# Notebook: nanobody variants against a putative YhbS acetyltransferase

The surface covered here is a greasy patch ringed by positive charge. A strand, the loop after it and the start of a helix supply leucines, an alanine and a threonine. A neighboring helix presents lysines, with a glutamine and a glutamate nearby. The target is the putative N-acetyltransferase YhbS from *Marinilabilia salmonicolor*, and the sequence used may be only one domain of it. Enzymes of this family typically move an acetyl group from acetyl-CoA to an amine.

Target sequence: MKGKEIKILQAKDADLKHILFVDKTVFGSNEKADLTARIIKDNAAQPVVTFLAFDDQTAVGYAIFANAEVDGWHQSDHVSILAPLAVIPEYKDSQVNKLLIEEGIKKLKQMGTEMVFTFGNPEYYKKFGFVPEAESFGFAPPATLTNESREKWMVQALTLKGLSKNVGSVVCSESMNKPEFWGL

The binder is a nanobody, a single antibody domain that reaches its target mainly through three loops, CDR1 to CDR3. Residues are numbered sequentially along each chain, not by an antibody scheme.

Starting binder sequence: EVQLVESGGGLVRAGGSLRLSCAASLRNTDDPFLEMGWFRQDPGKEREFVAAIYWRSGRTSYPDSVKGRFTISKDNARNAVYLQMNNLKPEDTAVYYCAVHETDPDTLRTLFYWGQGTQVTVSS

Here is the predicted structure of the unmutated complex.
Amino acid sequence: MKGKEIKILQAKDADLKHILFVDKTVFGSNEKADLTARIIKDNAAQPVVTFLAFDDQTAVGYAIFANAEVDGWHQSDHVSILAPLAVIPEYKDSQVNKLLIEEGIKKLKQMGTEMVFTFGNPEYYKKFGFVPEAESFGFAPPATLTNESREKWMVQALTLKGLSKNVGSVVCSESMNKPEFWGL
Amino acid sequence: EVQLVESGGGLVRAGGSLRLSCAASLRNTDDPFLEMGWFRQDPGKEREFVAAIYWRSGRTSYPDSVKGRFTISKDNARNAVYLQMNNLKPEDTAVYYCAVHETDPDTLRTLFYWGQGTQVTVSS
């Protein structure tokens, strides 16, 4: 990375092609890219915040933070789901993941988001402040994830108010409620 | 590590007022997400959020149960927050804990710190 810096940008509508490029490179098919495009345009998933990472002119990763609800919470209380997080293999051991997650969480805090959830490898996400087994704190995962390992559904509070234990099932948009979106 | 010291608890009759104070050894007051606040808890019950204030912006947050009766404020010179509690009710009886939310500058993790608590008792 010497002589070049990874640039993180919040994605705009014109940047969708870069997200789709990363998806095809990482997953090798148009099916995942189509699902990603649907989530970005899904009104039920809004607000959706997407960050892209560039090495020079080449998109090398992205992260999507989509709005979600917790059953029984007041509508003014906001939570988010980090999904997907994708980085092309050549940058897997670089700081691209870290930069994407950090910029996303910073933006969520600016928006007043109370909590952020994710699904994935607990060993990987712990270093970004995610706590595994979110269901043990009373936050059941979306329906498509209920048969998965409990440790993979994780949470991080982003505000003092987010530490309130007002439990409930996490409800995502229908576009996210598909096994193939989660890599299952 | 942030050190927190609460004071101002005590016994008060219903309808009365109390003012809680919390002094903190804040490390990075330039953090736009630095937040101080109050929680309360009775034995055997879950901890309840009471109030928070963002250090830089001054933006505040309250649950419906105390909105209009409790006010959080800050004193930048003393690195302290105050909770003014008016029109107190017996159901406000609890141990009140000061809390700080900060971002770890090295790992960017969200860190939470708690005081030891101060008792507030509201008699009928």

At the outset, the binder's Phe39, Phe49, Phe112 and Trp114 lay over the greasy patch around target Leu160 and Leu163. Its Thr103 and Thr110 hydrogen-bonded to target Lys109. All structures and outcomes below were computed by a prediction model, not measured, and real binding may differ.

Each variant was compared with the baseline, meaning the best design up to that point.

## 1. Phe33→Ile

Phe33, in CDR1, lay against target Lys106, Lys109 and Gln110. The change swapped its aromatic ring for a smaller, branched aliphatic chain.

Phe33→Ile was predicted to be a loss for binding, and the baseline stood. The model could not place the variant on the target with any confidence, so no new contacts can be read. A plausible reason is that a flat ring covers the long lysine side chains better than isoleucine does.

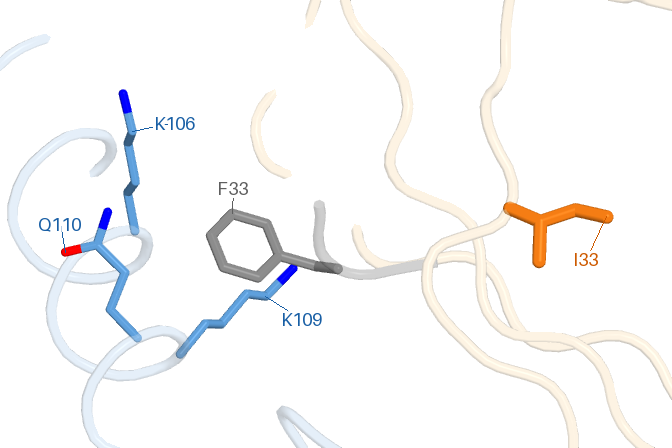
Close-up of Phe33→Ile laid onto the earlier design's pose, with the old side chain in gray, the new one in orange and target residues Lys106, Lys109 and Gln110 in blue. The close-ups each come from a single predicted structure, whose polar contacts are dashed; the text counts only contacts that most of the models share.

## 2. Glu35→Gln with Ser57→Asp

Glu35, in CDR1, hydrogen-bonded through its side chain to the backbone of target Leu160 and rested on that residue. Ser57, in CDR2, had no steady contact with the target. One change removed a negative charge and the other added one.

Binding-wise, the double variant was predicted to be greatly improved, and both changes entered the baseline. Gln35 kept the hydrogen bond and also touched target Thr159, while Asp57 still met nothing steadily. Elsewhere, the binder's Glu46 formed a salt bridge with target Lys165, and its His101 gained a hydrogen bond to the backbone of Leu158 and contact with Thr159. These gains probably contributed, but the two changes came together and their shares cannot be separated.

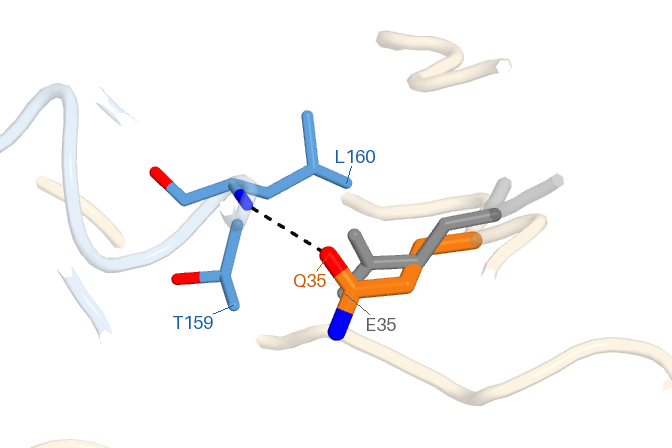
Close-up of Glu35→Gln near target residues Thr159 and Leu160.

## 3. Leu108→Ser

Leu108, in CDR3, lay against target Glu102. Serine is shorter and polar.

This change likely made the binder, relative to the baseline, neither tighter nor looser, so it was not adopted. Ser108 only grazed Glu102 and Lys109. The leucine's contact with a charged residue was perhaps worth little to begin with.

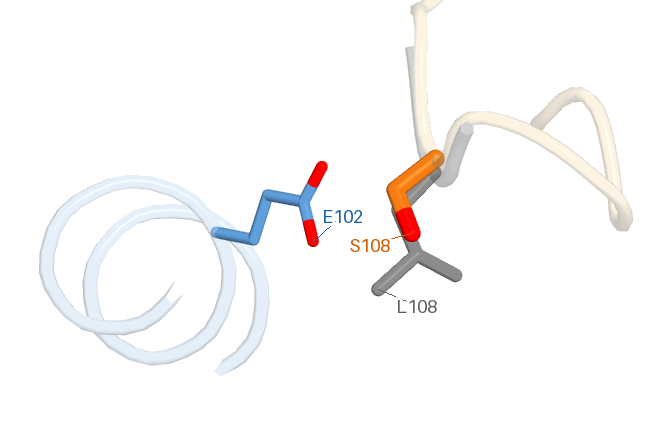
Close-up of Leu108→Ser near target residue Glu102.

## 4. His101→Ala with Thr107→Ser

His101, in CDR3, hydrogen-bonded to the backbone of target Leu158 and rested on Thr159 and Leu160. Thr107, in the same loop, only skimmed Glu102. Both changes trimmed a side chain.

The pair was predicted to be a gain for binding, and both changes joined the baseline. Ala101 kept only its contact with Leu160, and Ser107 skimmed Glu102 as before. The contacts do not explain a gain, since some were lost. A smaller residue 101 may suit the crowded loop, but Thr107→Ser was never tested apart from it.

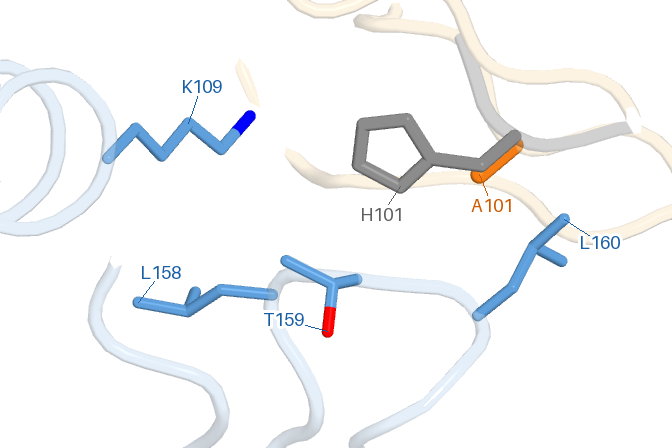
Close-up of His101→Ala near target residues Lys109, Leu158, Thr159 and Leu160.

## 5. Gly37→Gln

Gly37, at the end of CDR1, sat just within reach of target Leu160. The change gave this bare position a long polar side chain.

Binding-wise, the Gly37→Gln variant was predicted to be severely impaired, and the baseline was kept. The model settled on no reliable placement. Most likely there is little room for a side chain so close to Leu160.

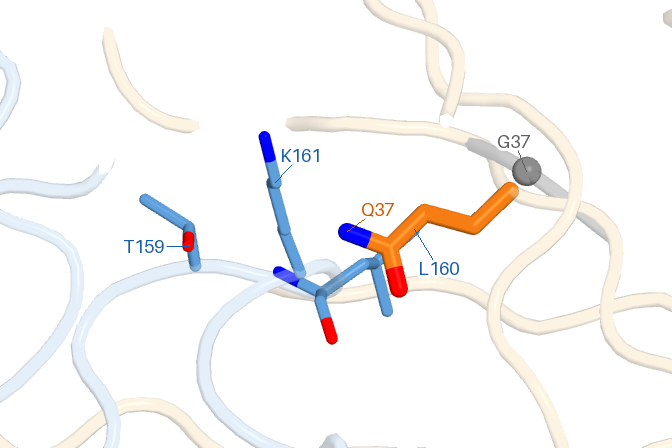
Close-up of Gly37→Gln laid onto the earlier design's pose, near target residues Thr159, Leu160 and Lys161.

## 6. Gln35→Glu with Thr110→Asn

Gln35 touched target Thr159 and Leu160 and hydrogen-bonded to the backbone of Leu160. Thr110, in CDR3, hydrogen-bonded to Lys109 and lay against Leu158. The first change restored the original glutamate; the second put in a larger polar side chain.

The double variant likely made a looser binder than the baseline, which stayed as it was. Glu35 kept its hydrogen bond but lost Thr159. Asn110 kept its contacts and added a hydrogen bond to the backbone of Ala157, while the binder's Phe112 lost its hold on Thr159. The lost contacts with Thr159 may have outweighed the new bond, though neither change can be blamed alone.

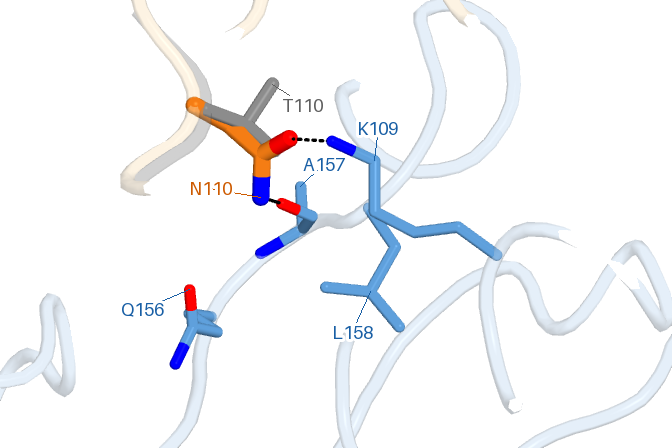
Close-up of Thr110→Asn near target residues Lys109, Gln156, Ala157 and Leu158.

## 7. Ala101→Tyr with Thr110→Val

Ala101 rested on target Leu160, and Thr110 hydrogen-bonded to Lys109 while lying against Leu158. One change added a large aromatic ring; the other replaced a hydroxyl with a methyl group.

Together they were predicted to be a severe loss for binding, and neither was kept. Tyr101 hydrogen-bonded to Lys109 and the backbone of Leu158, and covered Leu158, Thr159 and Leu160. Val110, unable to hydrogen-bond through its side chain, merely grazed Gln156 and Ala157. The binder's Ala99 lost Leu160, and Phe112 lost Ala157 and Thr159. The bulky tyrosine may have displaced its neighbors, but this pair alone cannot show which change did the harm.

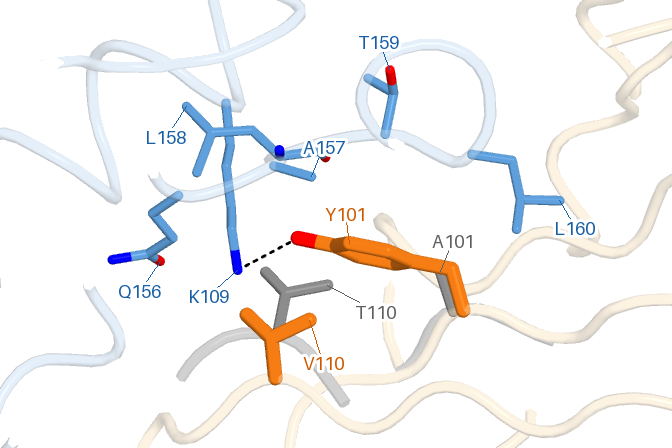
Close-up of Ala101→Tyr and Thr110→Val near target residues Lys109, Gln156, Ala157, Leu158, Thr159 and Leu160.

## 8. Gln35→Ile

Gln35 again offered its hydrogen bond to the backbone of target Leu160 and its contacts with Thr159 and Leu160. Isoleucine is greasy and cannot make that bond.

Binding-wise, the Gln35→Ile variant was predicted to be badly impaired, and the baseline held. The model gave no dependable placement. The likely reason is the lost hydrogen bond, which both glutamine and glutamate had been able to make.

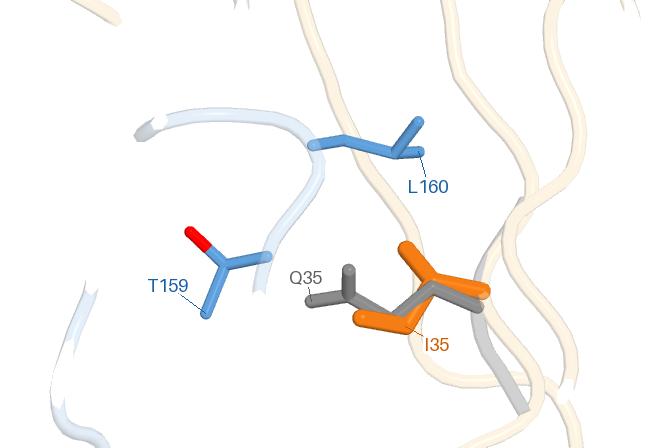
Close-up of Gln35→Ile near target residues Thr159 and Leu160.

## 9. Gly37→His with Ser61→Asn

Gly37 sat at the edge of contact with target Leu160, and Ser61, in CDR2, at the edge of contact with Lys161. Both changes enlarged the residue.

The pair likely made a much looser binder than the baseline, and neither change was retained. Again no trustworthy placement emerged. Bulk at position 37 is a reasonable suspect, given the glutamine result there, but this variant does not isolate it.

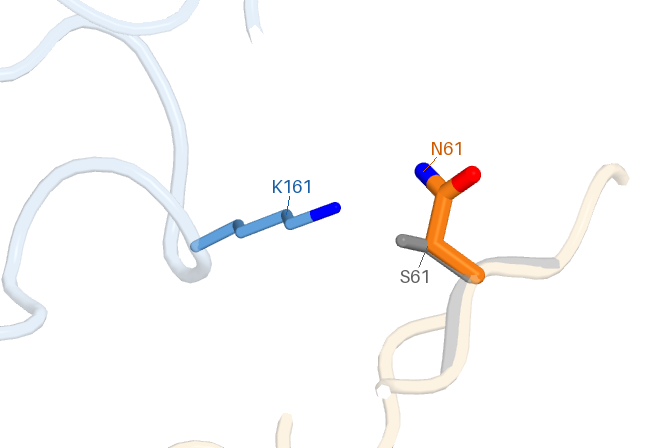
Close-up of Ser61→Asn laid onto the earlier design's pose, near target residue Lys161.

## 10. Ala99→Gly

Ala99, in CDR3, rested its methyl group on target Leu160. The change removed that methyl.

Ala99→Gly was predicted to be a loss for binding, so the alanine stayed. Gly99 scarcely reached Leu160, and the binder's Phe39 lost its contact with Leu163. Less greasy contact is the likely reason.

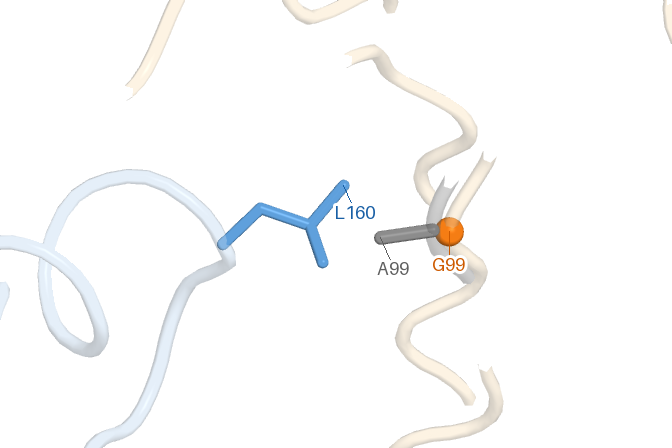
Close-up of Ala99→Gly near target residue Leu160.

## 11. Ala99→Gln

The same alanine, still resting on target Leu160, was exchanged for a long polar side chain.

Binding-wise, the Ala99→Gln variant was predicted to be heavily impaired, and the baseline was unchanged. Gln99 still touched Leu160, but the binder's Trp114 lost Leu163. A larger polar group probably fits poorly among these greasy side chains.

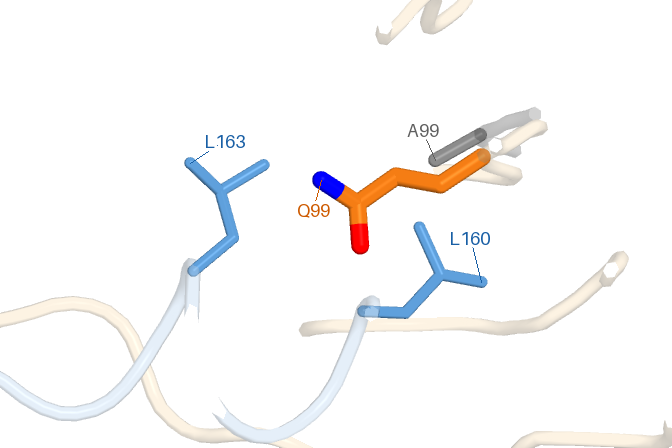
Close-up of Ala99→Gln near target residues Leu160 and Leu163.

## 12. Gly37→Asp

Gly37, barely in reach of target Leu160, now received a short, negatively charged side chain.

This change likely made the binder far looser than the baseline, and it was dropped. The model found no convincing placement. Aspartate is smaller than glutamine or histidine, so even a modest side chain seems to be too much here.

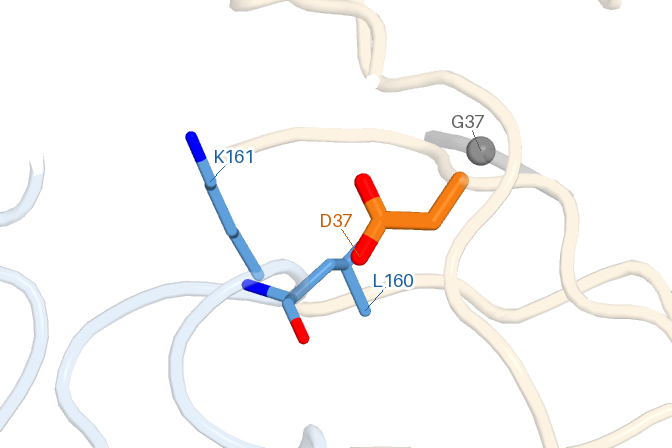
Close-up of Gly37→Asp laid onto the earlier design's pose, near target residues Leu160 and Lys161.

## 13. Tyr54→Asn with Ser61→Asn

Tyr54 and Ser61, both in CDR2, made only marginal contact with target Thr159 and Lys161 respectively. Each became asparagine.

The double variant was predicted to be binding-neutral, and the baseline remained. Asn54 had no steady contact, while Asn61 brushed Asp77, Glu114 and Lys161. The binder's Ala99 lost its contact with Leu160, with no predicted penalty overall. These positions probably sit at the rim, where side chains matter less.

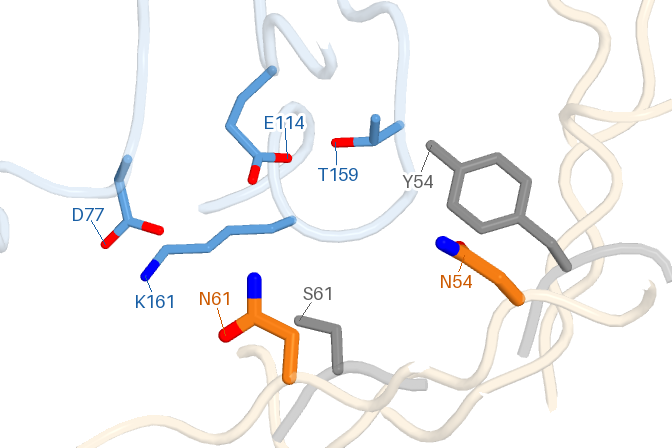
Close-up of Tyr54→Asn and Ser61→Asn near target residues Asp77, Glu114, Thr159 and Lys161.

## 14. Tyr54→Ser with Phe112→Leu

Tyr54 skimmed target Thr159. Phe112, in CDR3, spread over Ala157, Thr159, Leu160 and Leu163. Both changes gave up an aromatic ring.

Binding-wise, the pair was predicted to be severely impaired, and neither change was taken up. Ser54 had no steady contact, and Leu112 held only Leu163. The binder's Thr110 gained a hydrogen bond to the backbone of Ala157, evidently not enough to compensate. The shrunken coverage at 112 is the likelier cause, though two changes were made.

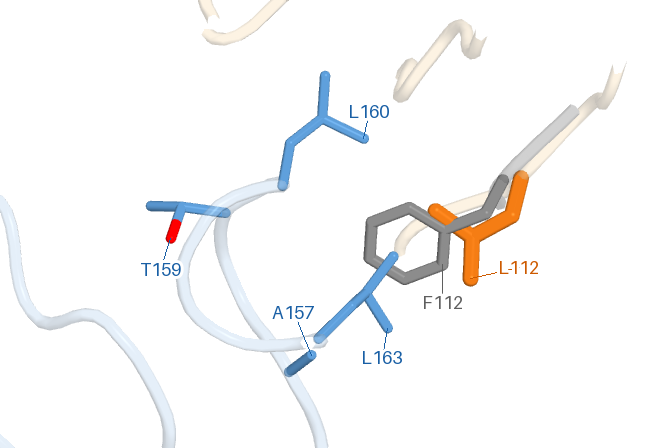
Close-up of Phe112→Leu near target residues Ala157, Thr159, Leu160 and Leu163.

## 15. Ala101→Tyr

Here the tyrosine was tried without the valine. Ala101 again started from its contact with target Leu160.

Ala101→Tyr was predicted to be a severe loss for binding, and the alanine stayed. Tyr101 made the same hydrogen bonds to Lys109 and the backbone of Leu158, and covered the same residues. Thr110 also gained a hydrogen bond to Gln156, yet Ala99 lost Leu160 and Phe112 lost Thr159. Tyrosine's size probably cost more than its own contacts returned.

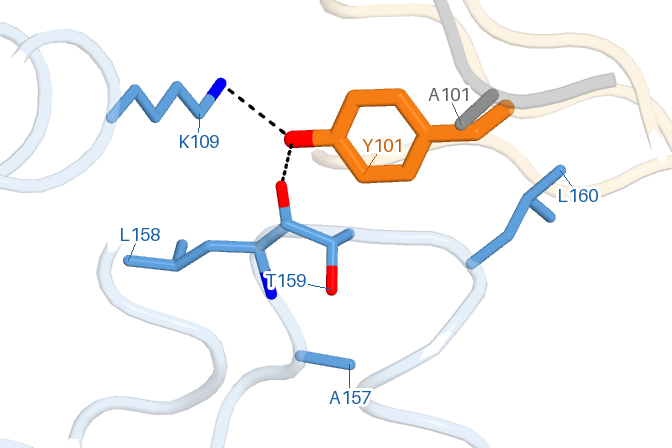
Close-up of Ala101→Tyr near target residues Lys109, Ala157, Leu158, Thr159 and Leu160.

## 16. Phe112→Leu

This variant isolated the change at 112, where Phe112 covered target Ala157, Thr159, Leu160 and Leu163.

It likely made a far looser binder than the baseline, which kept its phenylalanine. Leu112 touched only Leu163, and Ala99 lost Leu160, while Thr110 gained a hydrogen bond to the backbone of Ala157. Leucine is greasy too, so the ring's breadth seems to be what counts.

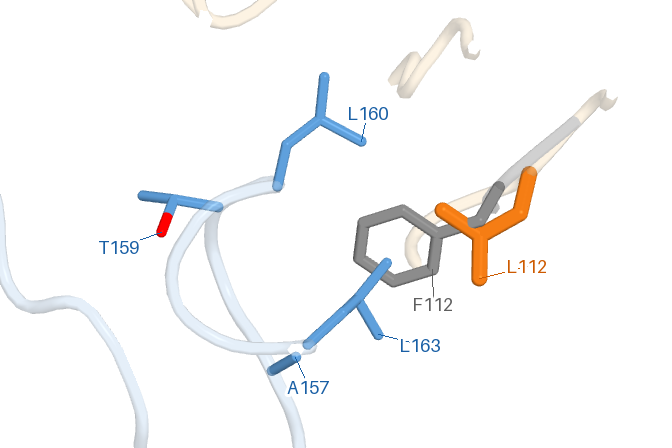
Close-up of Phe112→Leu near target residues Ala157, Thr159, Leu160 and Leu163.

## 17. Thr110→Glu

Thr110 hydrogen-bonded to target Lys109 and lay against Leu158. Glutamate brought a negative charge toward that lysine.

Thr110→Glu was predicted to be a loss for binding, and the baseline stood. Glu110 did form a salt bridge with Lys109 and touched both Lys109 and Leu158. The contacts therefore do not explain the result; one possibility is the cost of placing a charge beside greasy Leu158.

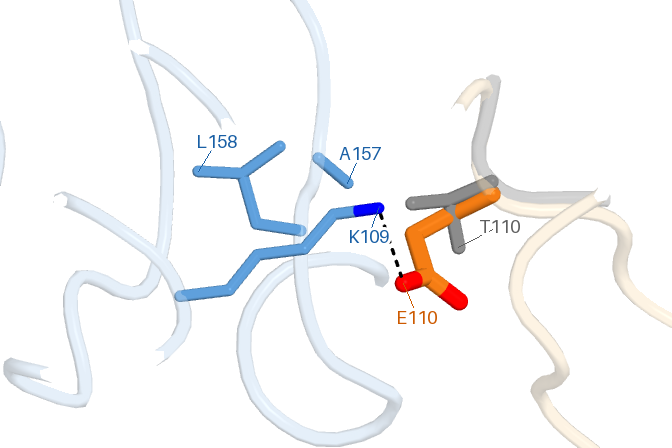
Close-up of Thr110→Glu near target residues Lys109, Ala157 and Leu158.

## 18. Leu111→His

Leu111, in CDR3, had no steady contact with the target. Histidine replaced a greasy side chain with a polar aromatic one.

Binding-wise, the Leu111→His variant was predicted to be improved, and the change joined the baseline. His111 made no steady contact either, but the binder's Leu108 now lay against Lys106. Any benefit is probably indirect, and the contacts do little to explain it.

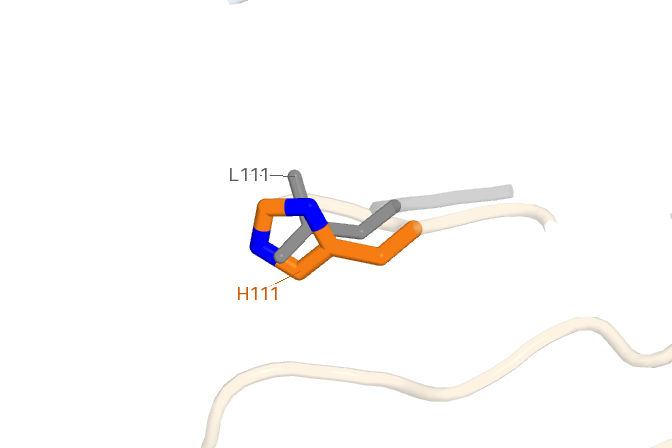
Close-up of Leu111→His, with no target residue close enough to be drawn.

## The final design

The best design overall was this last variant, carrying Glu35→Gln, Ser57→Asp, His101→Ala, Thr107→Ser and Leu111→His. It was predicted to bind far better than the starting design, with a confidently modelled interface.

Final binder sequence: EVQLVESGGGLVRAGGSLRLSCAASLRNTDDPFLQMGWFRQDPGKEREFVAAIYWRDGRTSYPDSVKGRFTISKDNARNAVYLQMNNLKPEDTAVYYCAVAETDPDSLRTHFYWGQGTQVTVSS

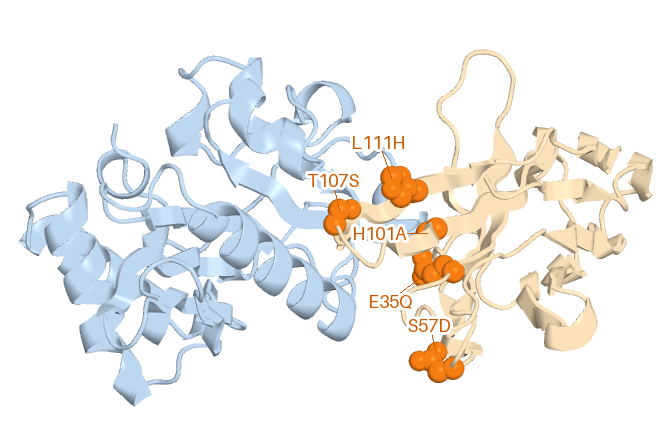
The whole final complex, with the target in pale blue, the binder in pale orange and the side chains that differ from the start as orange spheres.

## What this target wants from a binder

The predictions favor broad, greasy coverage of target Leu160 and Leu163, with polar groups placed at the edges. Phe112 is the clearest anchor: leucine was too small a substitute, even when tested alone. Phe39, Phe49 and Trp114 cover the same patch, though none was varied. Phe33 belongs over the lysine-bearing helix, where isoleucine fared worse.

Position 35 needs a side chain that can hydrogen-bond to the backbone of Leu160. Glutamine looks preferable to glutamate, but those two were only compared alongside other changes. Position 110 favors threonine, which is small and can hydrogen-bond to Lys109. Glutamate was worse there despite its salt bridge, while asparagine and valine were tested only in losing pairs.

Small residues are favored where the loops crowd Leu160. Position 37 should stay glycine, position 99 alanine rather than glycine or glutamine, and position 101 alanine rather than tyrosine. Negative charge can help at the edge, as Glu46 appears to do with Lys165, but a nearby lysine does not make every acidic residue welcome. Positions 54, 61 and 108 look more tolerant, judging by the asparagine pair and the serine tried there. The main things to avoid are bulk beside Leu160, loss of the ring at 112, and judging a change only by the contacts it adds.